The target is the bacterial ribosomal silencing factor RsfS: MSEDFDHRVTLFLRAVTAKKAQDVVALDVRGLTSIADCFILCHGTSSRQVSAIADHVERELRKRRIRPLSVEGASEGQWVLLDYGDVVVHVFFESTRRLYDLEGLWSDAPRLPLPAARRTRAPSRRRSAAPVEPLDGQ

The starting binder is a nanobody, numbered sequentially along its chain: QVQLVETGGGLVQPGGSLKLSCAASGSTSGIFAMGWYRQAPGKQRELVATMVNDRPYISEDSVKGRFTISRDNAKNTVYLQMNSLKPEDTAVYYCNAPDLRLGGKQYWGQGTQVTVSS

Predicted starting complex, target first:
């Protein structure tokens, strides 16, 4: 995998995972189809959440001057397709994802790793290691 | 390169029936799902029914038991049988077919008007 491909997919995955999208899967479809390099699949639990996830992804990517070639299905909230050319993002309503089973169609595609989740770090122990200089200015 | 043509819309009294047809033509080898959305005036387009391979799906309780979807594979055609029609069913009904081999590109028909009024 090229570093540019991994970096680009990571930008998309971060945008997708920031808005309660569920069961995020990234499929490397290079060599399996000519229409894209990567499909990202996720779902929401309501049509309103599906539309909200899709809107969020588009806004986050626009901040980086990444604009889609097309967006389909946003008003229906059943299956939103965000086509960025090399990456296609599919935001499904949960039952619609199971109905169409895109993952089954592309079962030969390698799954790409998701970015490391931001962990809740244990509180760092901040030590007042340095003495505070006296305020003698006096 | 897929064309979807709806027929069967019209004006009907409450309690009546209509049967919509959608015929697919063109490069249909990637089409394994065909179905129906509707859009009432001032509302968003909503899924009504779809046939995925041979599995029917009806999207809302308000149409279950009244609407039935079926398919004629020899004609690349799906049908929506609408019984016990109510004024709330008034909408433009659109045929829809996603092509999953083309990354989920969706094809839409031109729509057919269904009007249920007394």
């Amino acid at each position: 995998m090229s570093e540019d491909f991994d970096h680009r997919v990571t930008l998309f995955l971060r945008a997708v995972t920031a808005k309660k999208a569920q069961d995020v899967v990234a499929l490397d479809v290079r060599g399996l189809t000519s229409i894209a390099d990567c499909f990202i699949l996720c779902h929401g639990t309501s049509s309103r959440q599906v539309s909200a996830i899709a809107d969020h992804v588009e806004r986050e990517l626009r901040k980086r001057r990444i604009r889609p070639l097309s967006v389909e299905g946003a008003s229906e909230g059943q299956w939103v397709l965000l086509d960025y050319g090399d990456v296609v993002v599919h935001v499904f309503f949960e039952s619609t994802r199971r109905l169409y089973d895109l993952e089954g169609l592309w079962s030969d595609a390698p799954r790409l790793p998701l970015p490391a989740a931001r962990r809740t770090r244990a509180p760092s122990r901040r030590r007042s290691a340095a003495p505070v200089e006296p305020l003698d200015g006096q | 390169q897929v064309q979807l043509v709806e027929t069967g819309g019209g004006l009907v009294q409450p309690g009546g029936s209509l049967k919509l047809s959608c015929a697919a033509s063109g490069s249909t080898s990637g089409i394994f799902a065909m179905g129906w959305y509707r859009q009432a005036p001032g509302k968003q387009r909503e899924l009504v029914a779809t046939m995925v391979n041979d599995r029917p799906y009806i999207s809302e309780d308000s149409v279950k038991g009244r609407f039935t979807i079926s398919r004629d594979n020899a004609k690349n055609t799906v049908y929506l049988q609408m019984n016990s029609l109510k004024p709330e069913d008034t909408a433009v009904y659109y045929c829809n077919a996603p092509d999953l081999r083309l990354g989920g590109k969706q094809y839409w028909g031109q729509g057919t008007q269904v009007t249920v009024s007394s």

Every structure and outcome here is a computed prediction, and none has been measured.

What happens on changing the binder's valine 52 to lysine, in CDR2, where the valine rests against the target's Leu99 and Tyr100? Predicted binding is weaker, and no reliable pose emerges. A long, charged side chain probably suits this hydrophobic patch poorly.

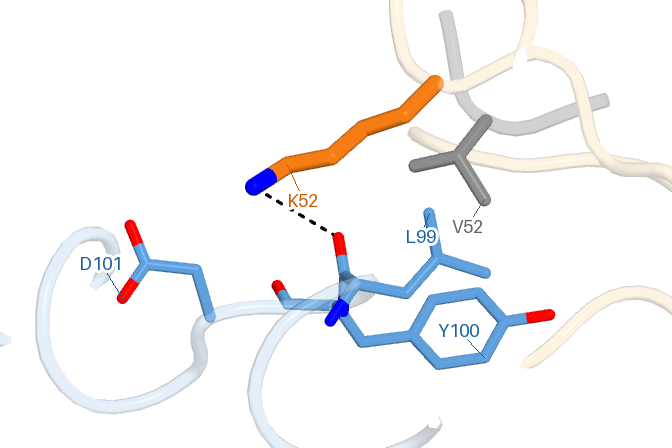
Valine 52 to lysine near the target's Leu99 and Tyr100, with the old side chain gray, the new one orange and target residues blue. Only one of the repeated predictions is pictured each time, with dashes for its possible hydrogen bonds; the discussion ignores those that don't recur across predictions.

How does the binder fare with threonine 50 to tyrosine and arginine 101 to leucine together? The CDR2 threonine packs against the target's Leu99, while the CDR3 arginine grazes its Thr33, Ile35 and Trp106. The pair is computed to be unfavorable. Without a dependable pose, neither change can be singled out.

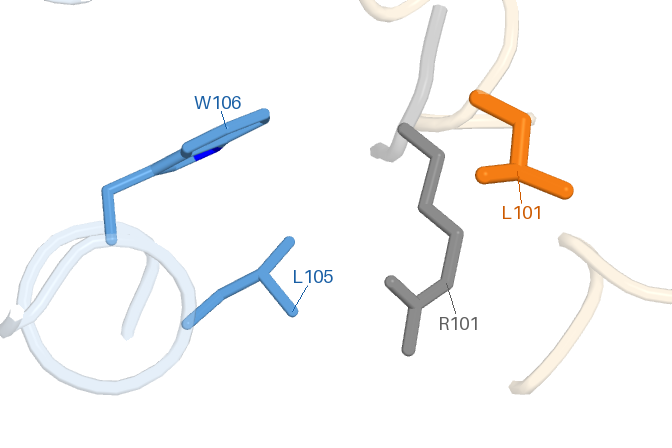
Arginine 101 to leucine beside the target's Leu105 and Trp106.

What about alanine 33 to methionine with leucine 100 to valine? In CDR1 the alanine meets the target's Tyr100, and in CDR3 the leucine lies against its Trp79, Leu102 and Leu105. Predicted binding is greatly reduced, and the placement becomes uncertain. Methionine may crowd its site, valine may fall short, or both.

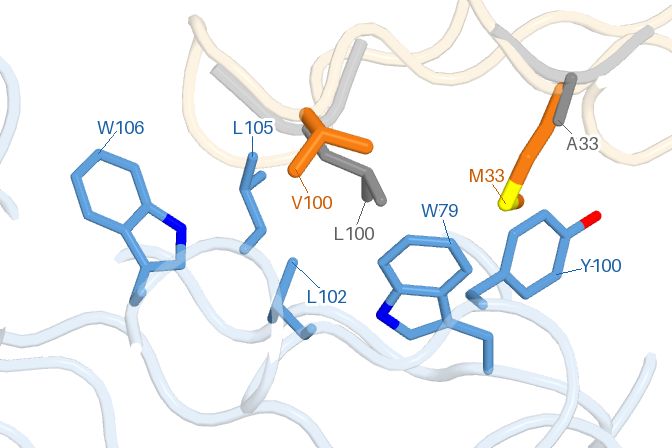
Alanine 33 to methionine and leucine 100 to valine, with the target's Trp79, Tyr100, Leu102 and Leu105.

Where do tyrosine 57 to lysine and proline 98 to tyrosine lead? The binder's Tyr57, in CDR2, covers the target's Leu99, and its Pro98, in CDR3, touches the target's Trp79 and Tyr100. This variant is predicted to bind more weakly and finds no convincing pose. Either the new charge or the new bulk could be responsible.

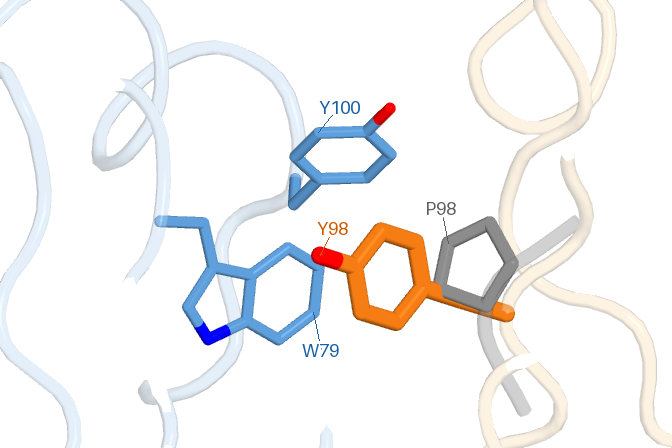
Proline 98 to tyrosine near the target's Trp79 and Tyr100.

What does valine 52 to tyrosine do at the binder's contact with the target's Leu99 and Tyr100? Predicted binding is reduced, with no trustworthy pose. Since lysine and tyrosine both lose to valine, the space may favor a compact side chain.

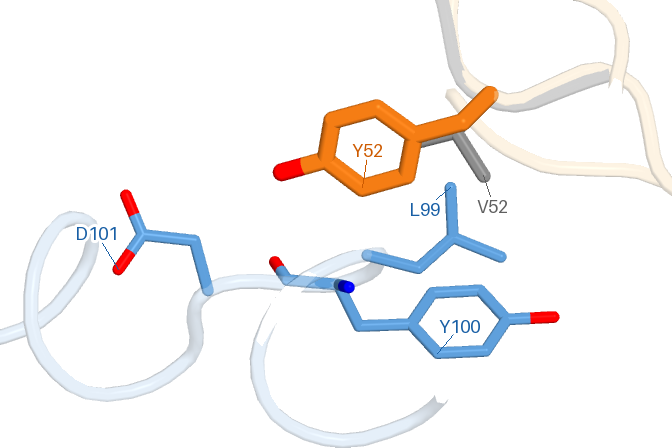
Valine 52 to tyrosine beside the target's Leu99, Tyr100 and Asp101.

And alanine 33 to lysine, where the binder's methyl group sits against the target's Tyr100? The binder is predicted to bind far more weakly, and its position cannot be settled. There is probably little room here for a long side chain.

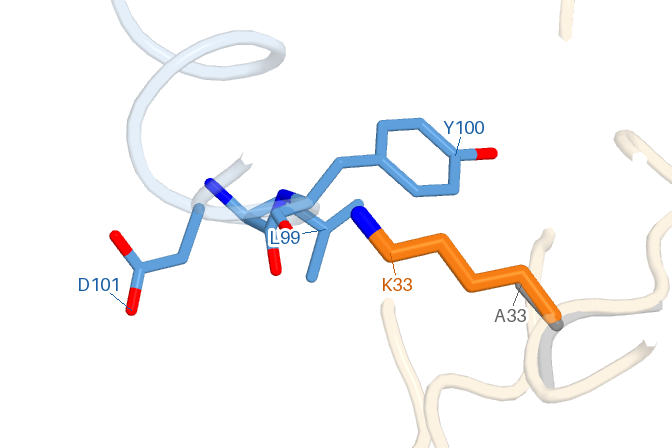
Alanine 33 to lysine near the target's Leu99, Tyr100 and Asp101.

What follows from threonine 50 to serine, which removes a methyl group from a binder residue touching the target's Leu99? Predicted binding is improved, and this becomes the current lead. The serine only brushes Leu99, but the binder shifts and its Phe32 settles against the target's Trp79, Tyr100 and Leu102. Meanwhile, binder residues Arg45 and Leu100 lose their packing against Glu76 and Trp79 respectively, and Gln106 loses a backbone hydrogen bond to Glu72. The benefit seems to come from repositioning.

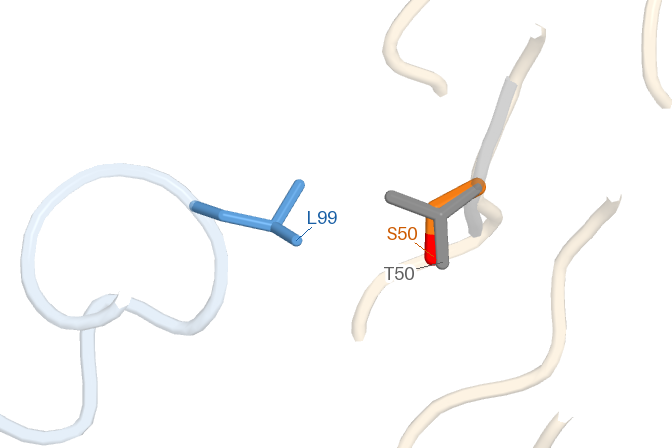
Threonine 50 to serine beside the target's Leu99.

With that serine in place, what is the effect of leucine 100 to glutamate, at a binder position now nestled against the target's Ile35, Leu102 and Leu105? The change is computed to be unfavorable. Glutamate just skims the target's Leu105 and Trp106, and the binder's Phe32 leaves Trp79 as the pose moves. New polar contacts, including a salt bridge from the binder's Lys105 to Asp83, apparently cannot repay the lost hydrophobic packing.

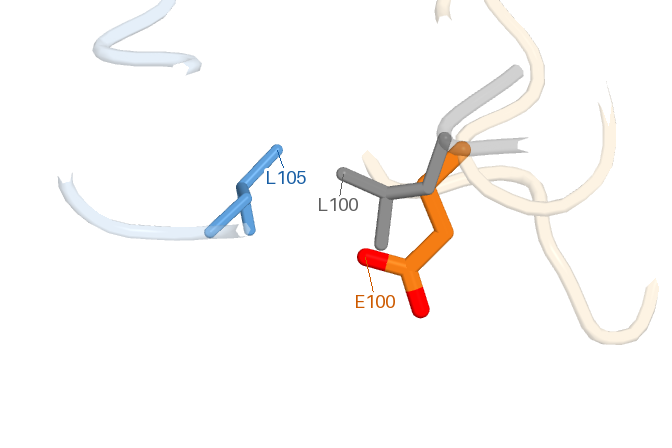
Leucine 100 to glutamate near the target's Leu105.

How does proline 98 to isoleucine play out, where the binder's proline meets the target's Trp79 and Tyr100? Predicted binding is much stronger, making this the current lead. Isoleucine keeps both partners while the pose adjusts. The binder's framework Tyr37 gains a hydrogen bond to Tyr100, and its Leu102 reaches Leu81 and Asp83, although its Phe32 leaves Trp79 and Tyr100 and its Leu100 leaves the target's Leu102. Replacing proline's rigid ring may let CDR3 settle better while keeping a nonpolar group against the aromatic pair.

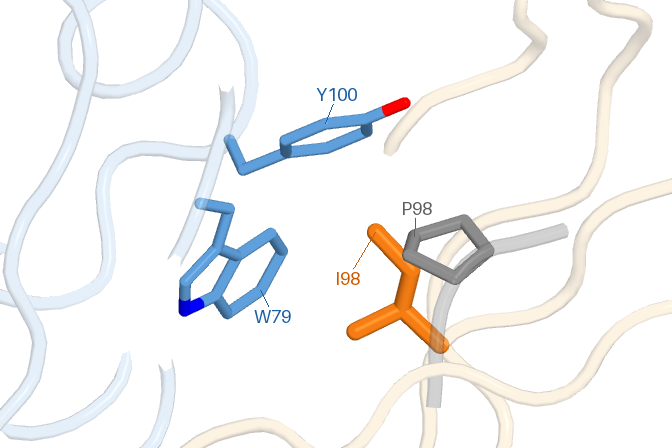
Proline 98 to isoleucine with the target's Trp79 and Tyr100.

What comes of glycine 103 to alanine in this new lead, whose CDR3 glycine makes a backbone hydrogen bond to the target's Trp106? Predicted binding is sharply reduced. Alanine touches the target's Val88, but the binder shifts and its Leu102 loses Leu81, Asp83 and Val88. Even a methyl group seems enough to unseat that neighbor.

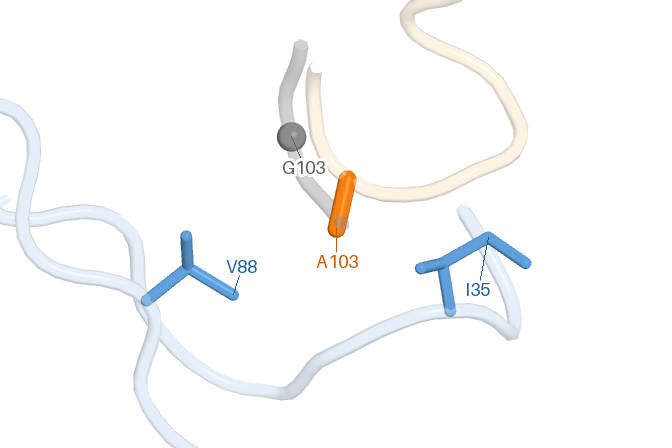
Glycine 103 to alanine near the target's Ile35 and Val88.

What if asparagine 96 to valine accompanies glycine 103 to isoleucine? The binder's asparagine, at the base of CDR3, has only a glancing contact with the target's Tyr100, and the glycine bonds to Trp106. The combination is computed to be highly unfavorable and yields no credible pose. Given the alanine result, isoleucine is a likely cause, though the valine's share is unknown.

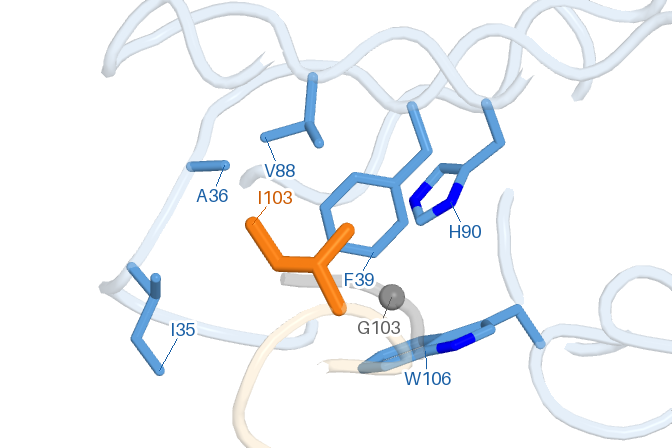
Glycine 103 to isoleucine among the target's Ile35, Val88, His90 and Trp106.

What about leucine 102 to lysine? This CDR3 leucine packs against the target's Ile35, Leu81, Asp83 and Val88, and makes a backbone hydrogen bond to His90. Predicted binding is far weaker, with no reliable placement. Although Asp83 offers an opposite charge, the mostly hydrophobic site probably needs leucine's branched, nonpolar shape.

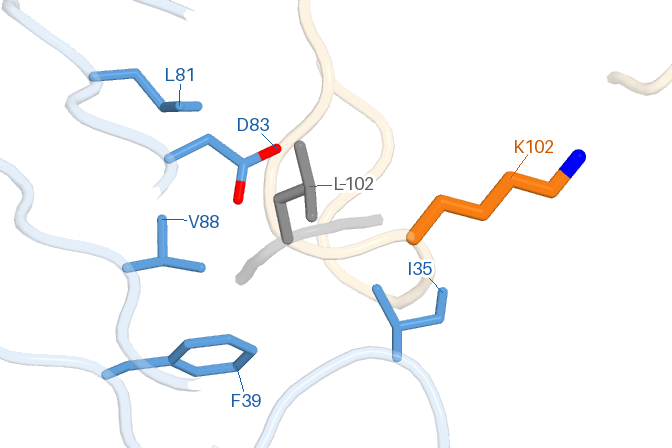
Leucine 102 to lysine among the target's Ile35, Leu81, Asp83 and Val88.

How does glycine 103 to histidine compare, at the binder position that bonds to the target's Trp106? It is predicted to bind much more weakly. Histidine packs against the target's Ile35, Asp83, Gly85 and Val88, and hydrogen-bonds to Asp83 and the Ile35 backbone. Yet the pose moves, and the binder's Leu102 again loses Leu81 and Asp83. The new contacts seem a poor exchange for a well-seated leucine.

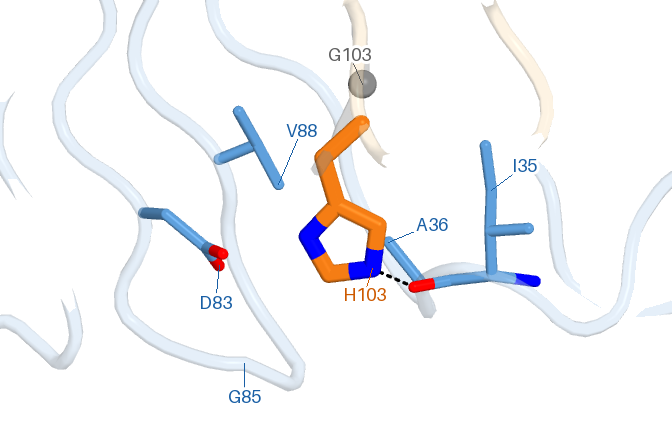
Glycine 103 to histidine near the target's Ile35, Asp83, Gly85 and Val88.

One residue along CDR3, what does glycine 104 to leucine bring? The glycine lightly touches the target's Trp79, Leu81, His90 and Leu102. Predicted binding is greatly reduced, and no dependable pose remains. What looks like a hydrophobic gap may be too tight for a side chain.

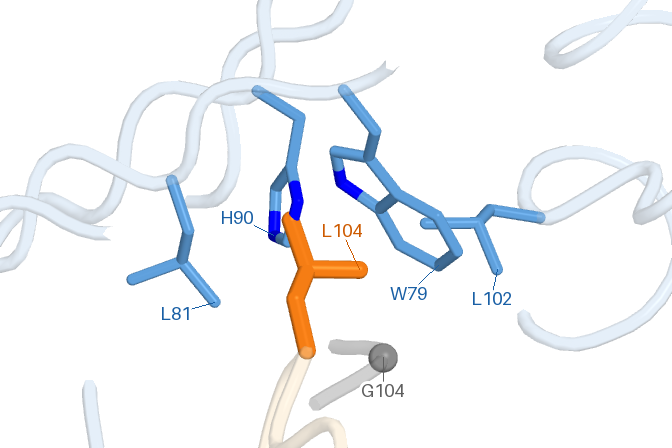
Glycine 104 to leucine beside the target's Trp79, Leu81, His90 and Leu102.

And glycine 104 to aspartate, facing those same target residues? This too is computed to be highly unfavorable, leaving the pose unresolved. With nonpolar and charged replacements faring alike, glycine's small size or backbone flexibility is probably what matters.

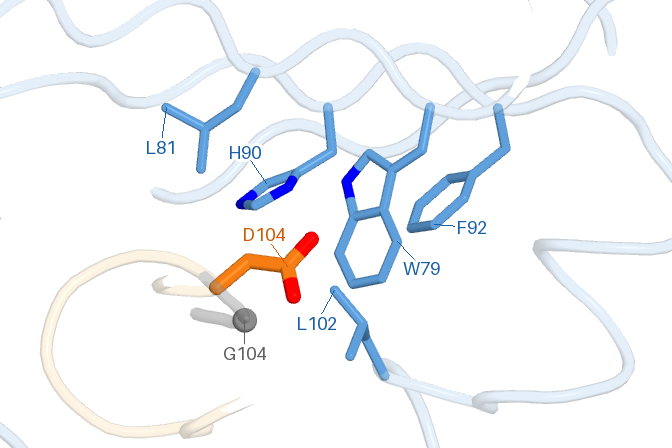
Glycine 104 to aspartate beside the target's Trp79, Leu81, His90 and Phe92.

What results from glutamine 106 to valine, where the CDR3 glutamine lies against the target's Trp79? Predicted binding is much weaker. Valine keeps Trp79 and adds the target's Tyr100, but the binder shifts. Its Tyr37 loses the hydrogen bond to Tyr100, its Leu47 leaves Leu99, and its Leu102 leaves Leu81. These wider losses plausibly outweigh the local gain.

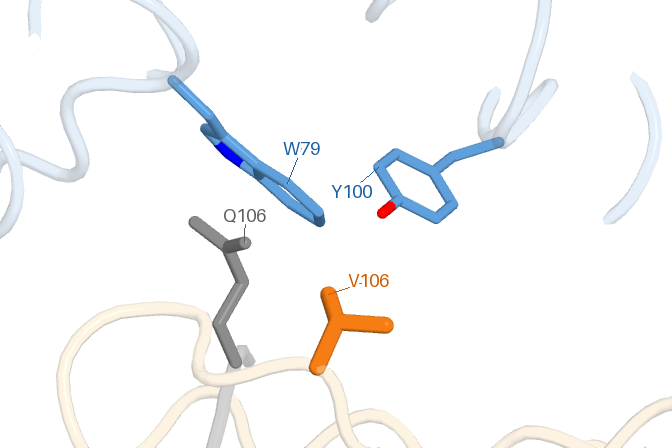
Glutamine 106 to valine with the target's Trp79 and Tyr100.

How do serine 50 to threonine and lysine 105 to tyrosine fare together? The binder's serine now grazes the target's Tyr100, and its CDR3 lysine forms a salt bridge with Glu72. The pair is predicted to bind more tightly, and both changes enter the current lead. The restored threonine packs against the target's Leu99, while the tyrosine both packs against Glu72 and hydrogen-bonds to it. The binder's Leu47 and Arg101 lose Leu99 and Ile35 respectively. Either change may supply the gain, and serine's earlier advantage may have depended on the earlier pose.

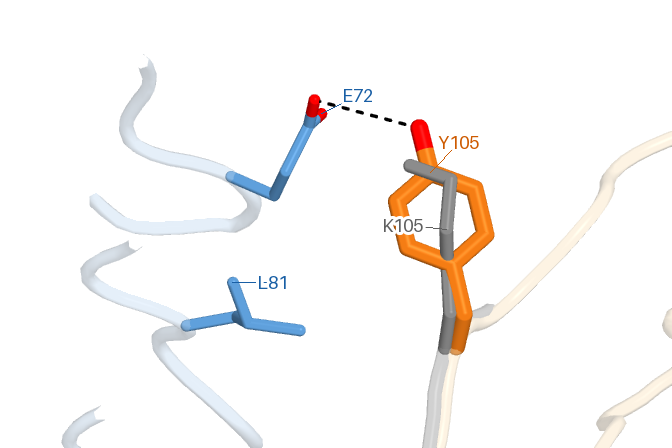
Lysine 105 to tyrosine near the target's Glu72 and Leu81.

What happens with leucine 100 to phenylalanine, where the binder's leucine now rests on the target's Leu105 and Trp106? Predicted binding is essentially unchanged, so the current lead keeps leucine. Phenylalanine touches the same residues, suggesting that either large hydrophobic side chain serves.

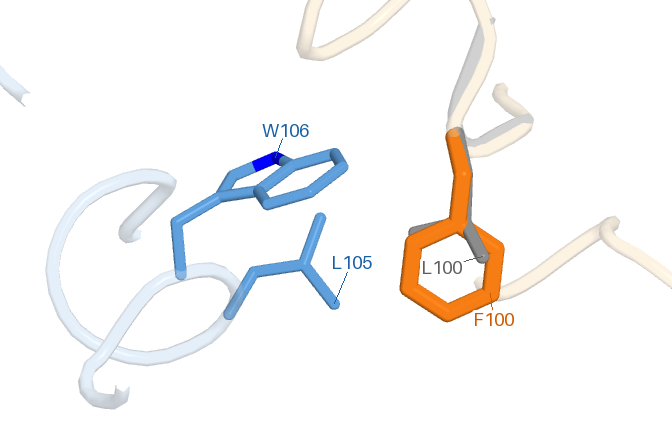
Leucine 100 to phenylalanine beside the target's Leu105 and Trp106.

The best design overall carries proline 98 to isoleucine and lysine 105 to tyrosine, with position 50 back at threonine. It has a confidently modelled interface and is predicted to bind far more tightly than the starting nanobody: QVQLVETGGGLVQPGGSLKLSCAASGSTSGIFAMGWYRQAPGKQRELVATMVNDRPYISEDSVKGRFTISRDNAKNTVYLQMNSLKPEDTAVYYCNAIDLRLGGYQYWGQGTQVTVSS

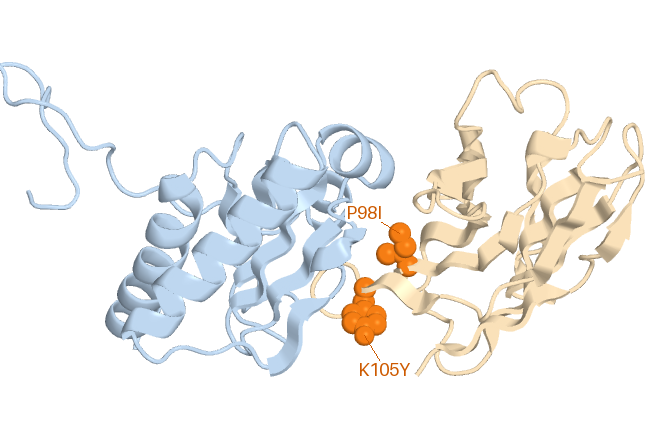
The final complex, with the target pale blue, the binder pale orange and side chains that differ from the start as orange spheres.

Against RsfS, the predictions favor closely fitted hydrophobic contacts. The target's helical Leu99 and Tyr100 are best met by the binder's compact Ala33 and Val52, supported by a small residue at 50, packing from Tyr57 and a hydrogen bond from Tyr37. Isoleucine at binder position 98 spans the target's Trp79 and Tyr100, while leucine or phenylalanine at 100 covers its Leu105 and Trp106. The binder's Leu102 belongs against Ile35 and the strand residues Leu81, Asp83 and Val88, followed by glycines at 103 and 104. Its Gln106 is preferred to valine beside Trp79, and its Tyr105 and Arg45 provide polar partners for the target's Glu72 and Glu76.

The predictions disfavor charges at binder positions 33, 52, 100 and 102, extra bulk at 52, every tested replacement of the two glycines, and new contacts that come at the cost of unseating the binder's Leu102.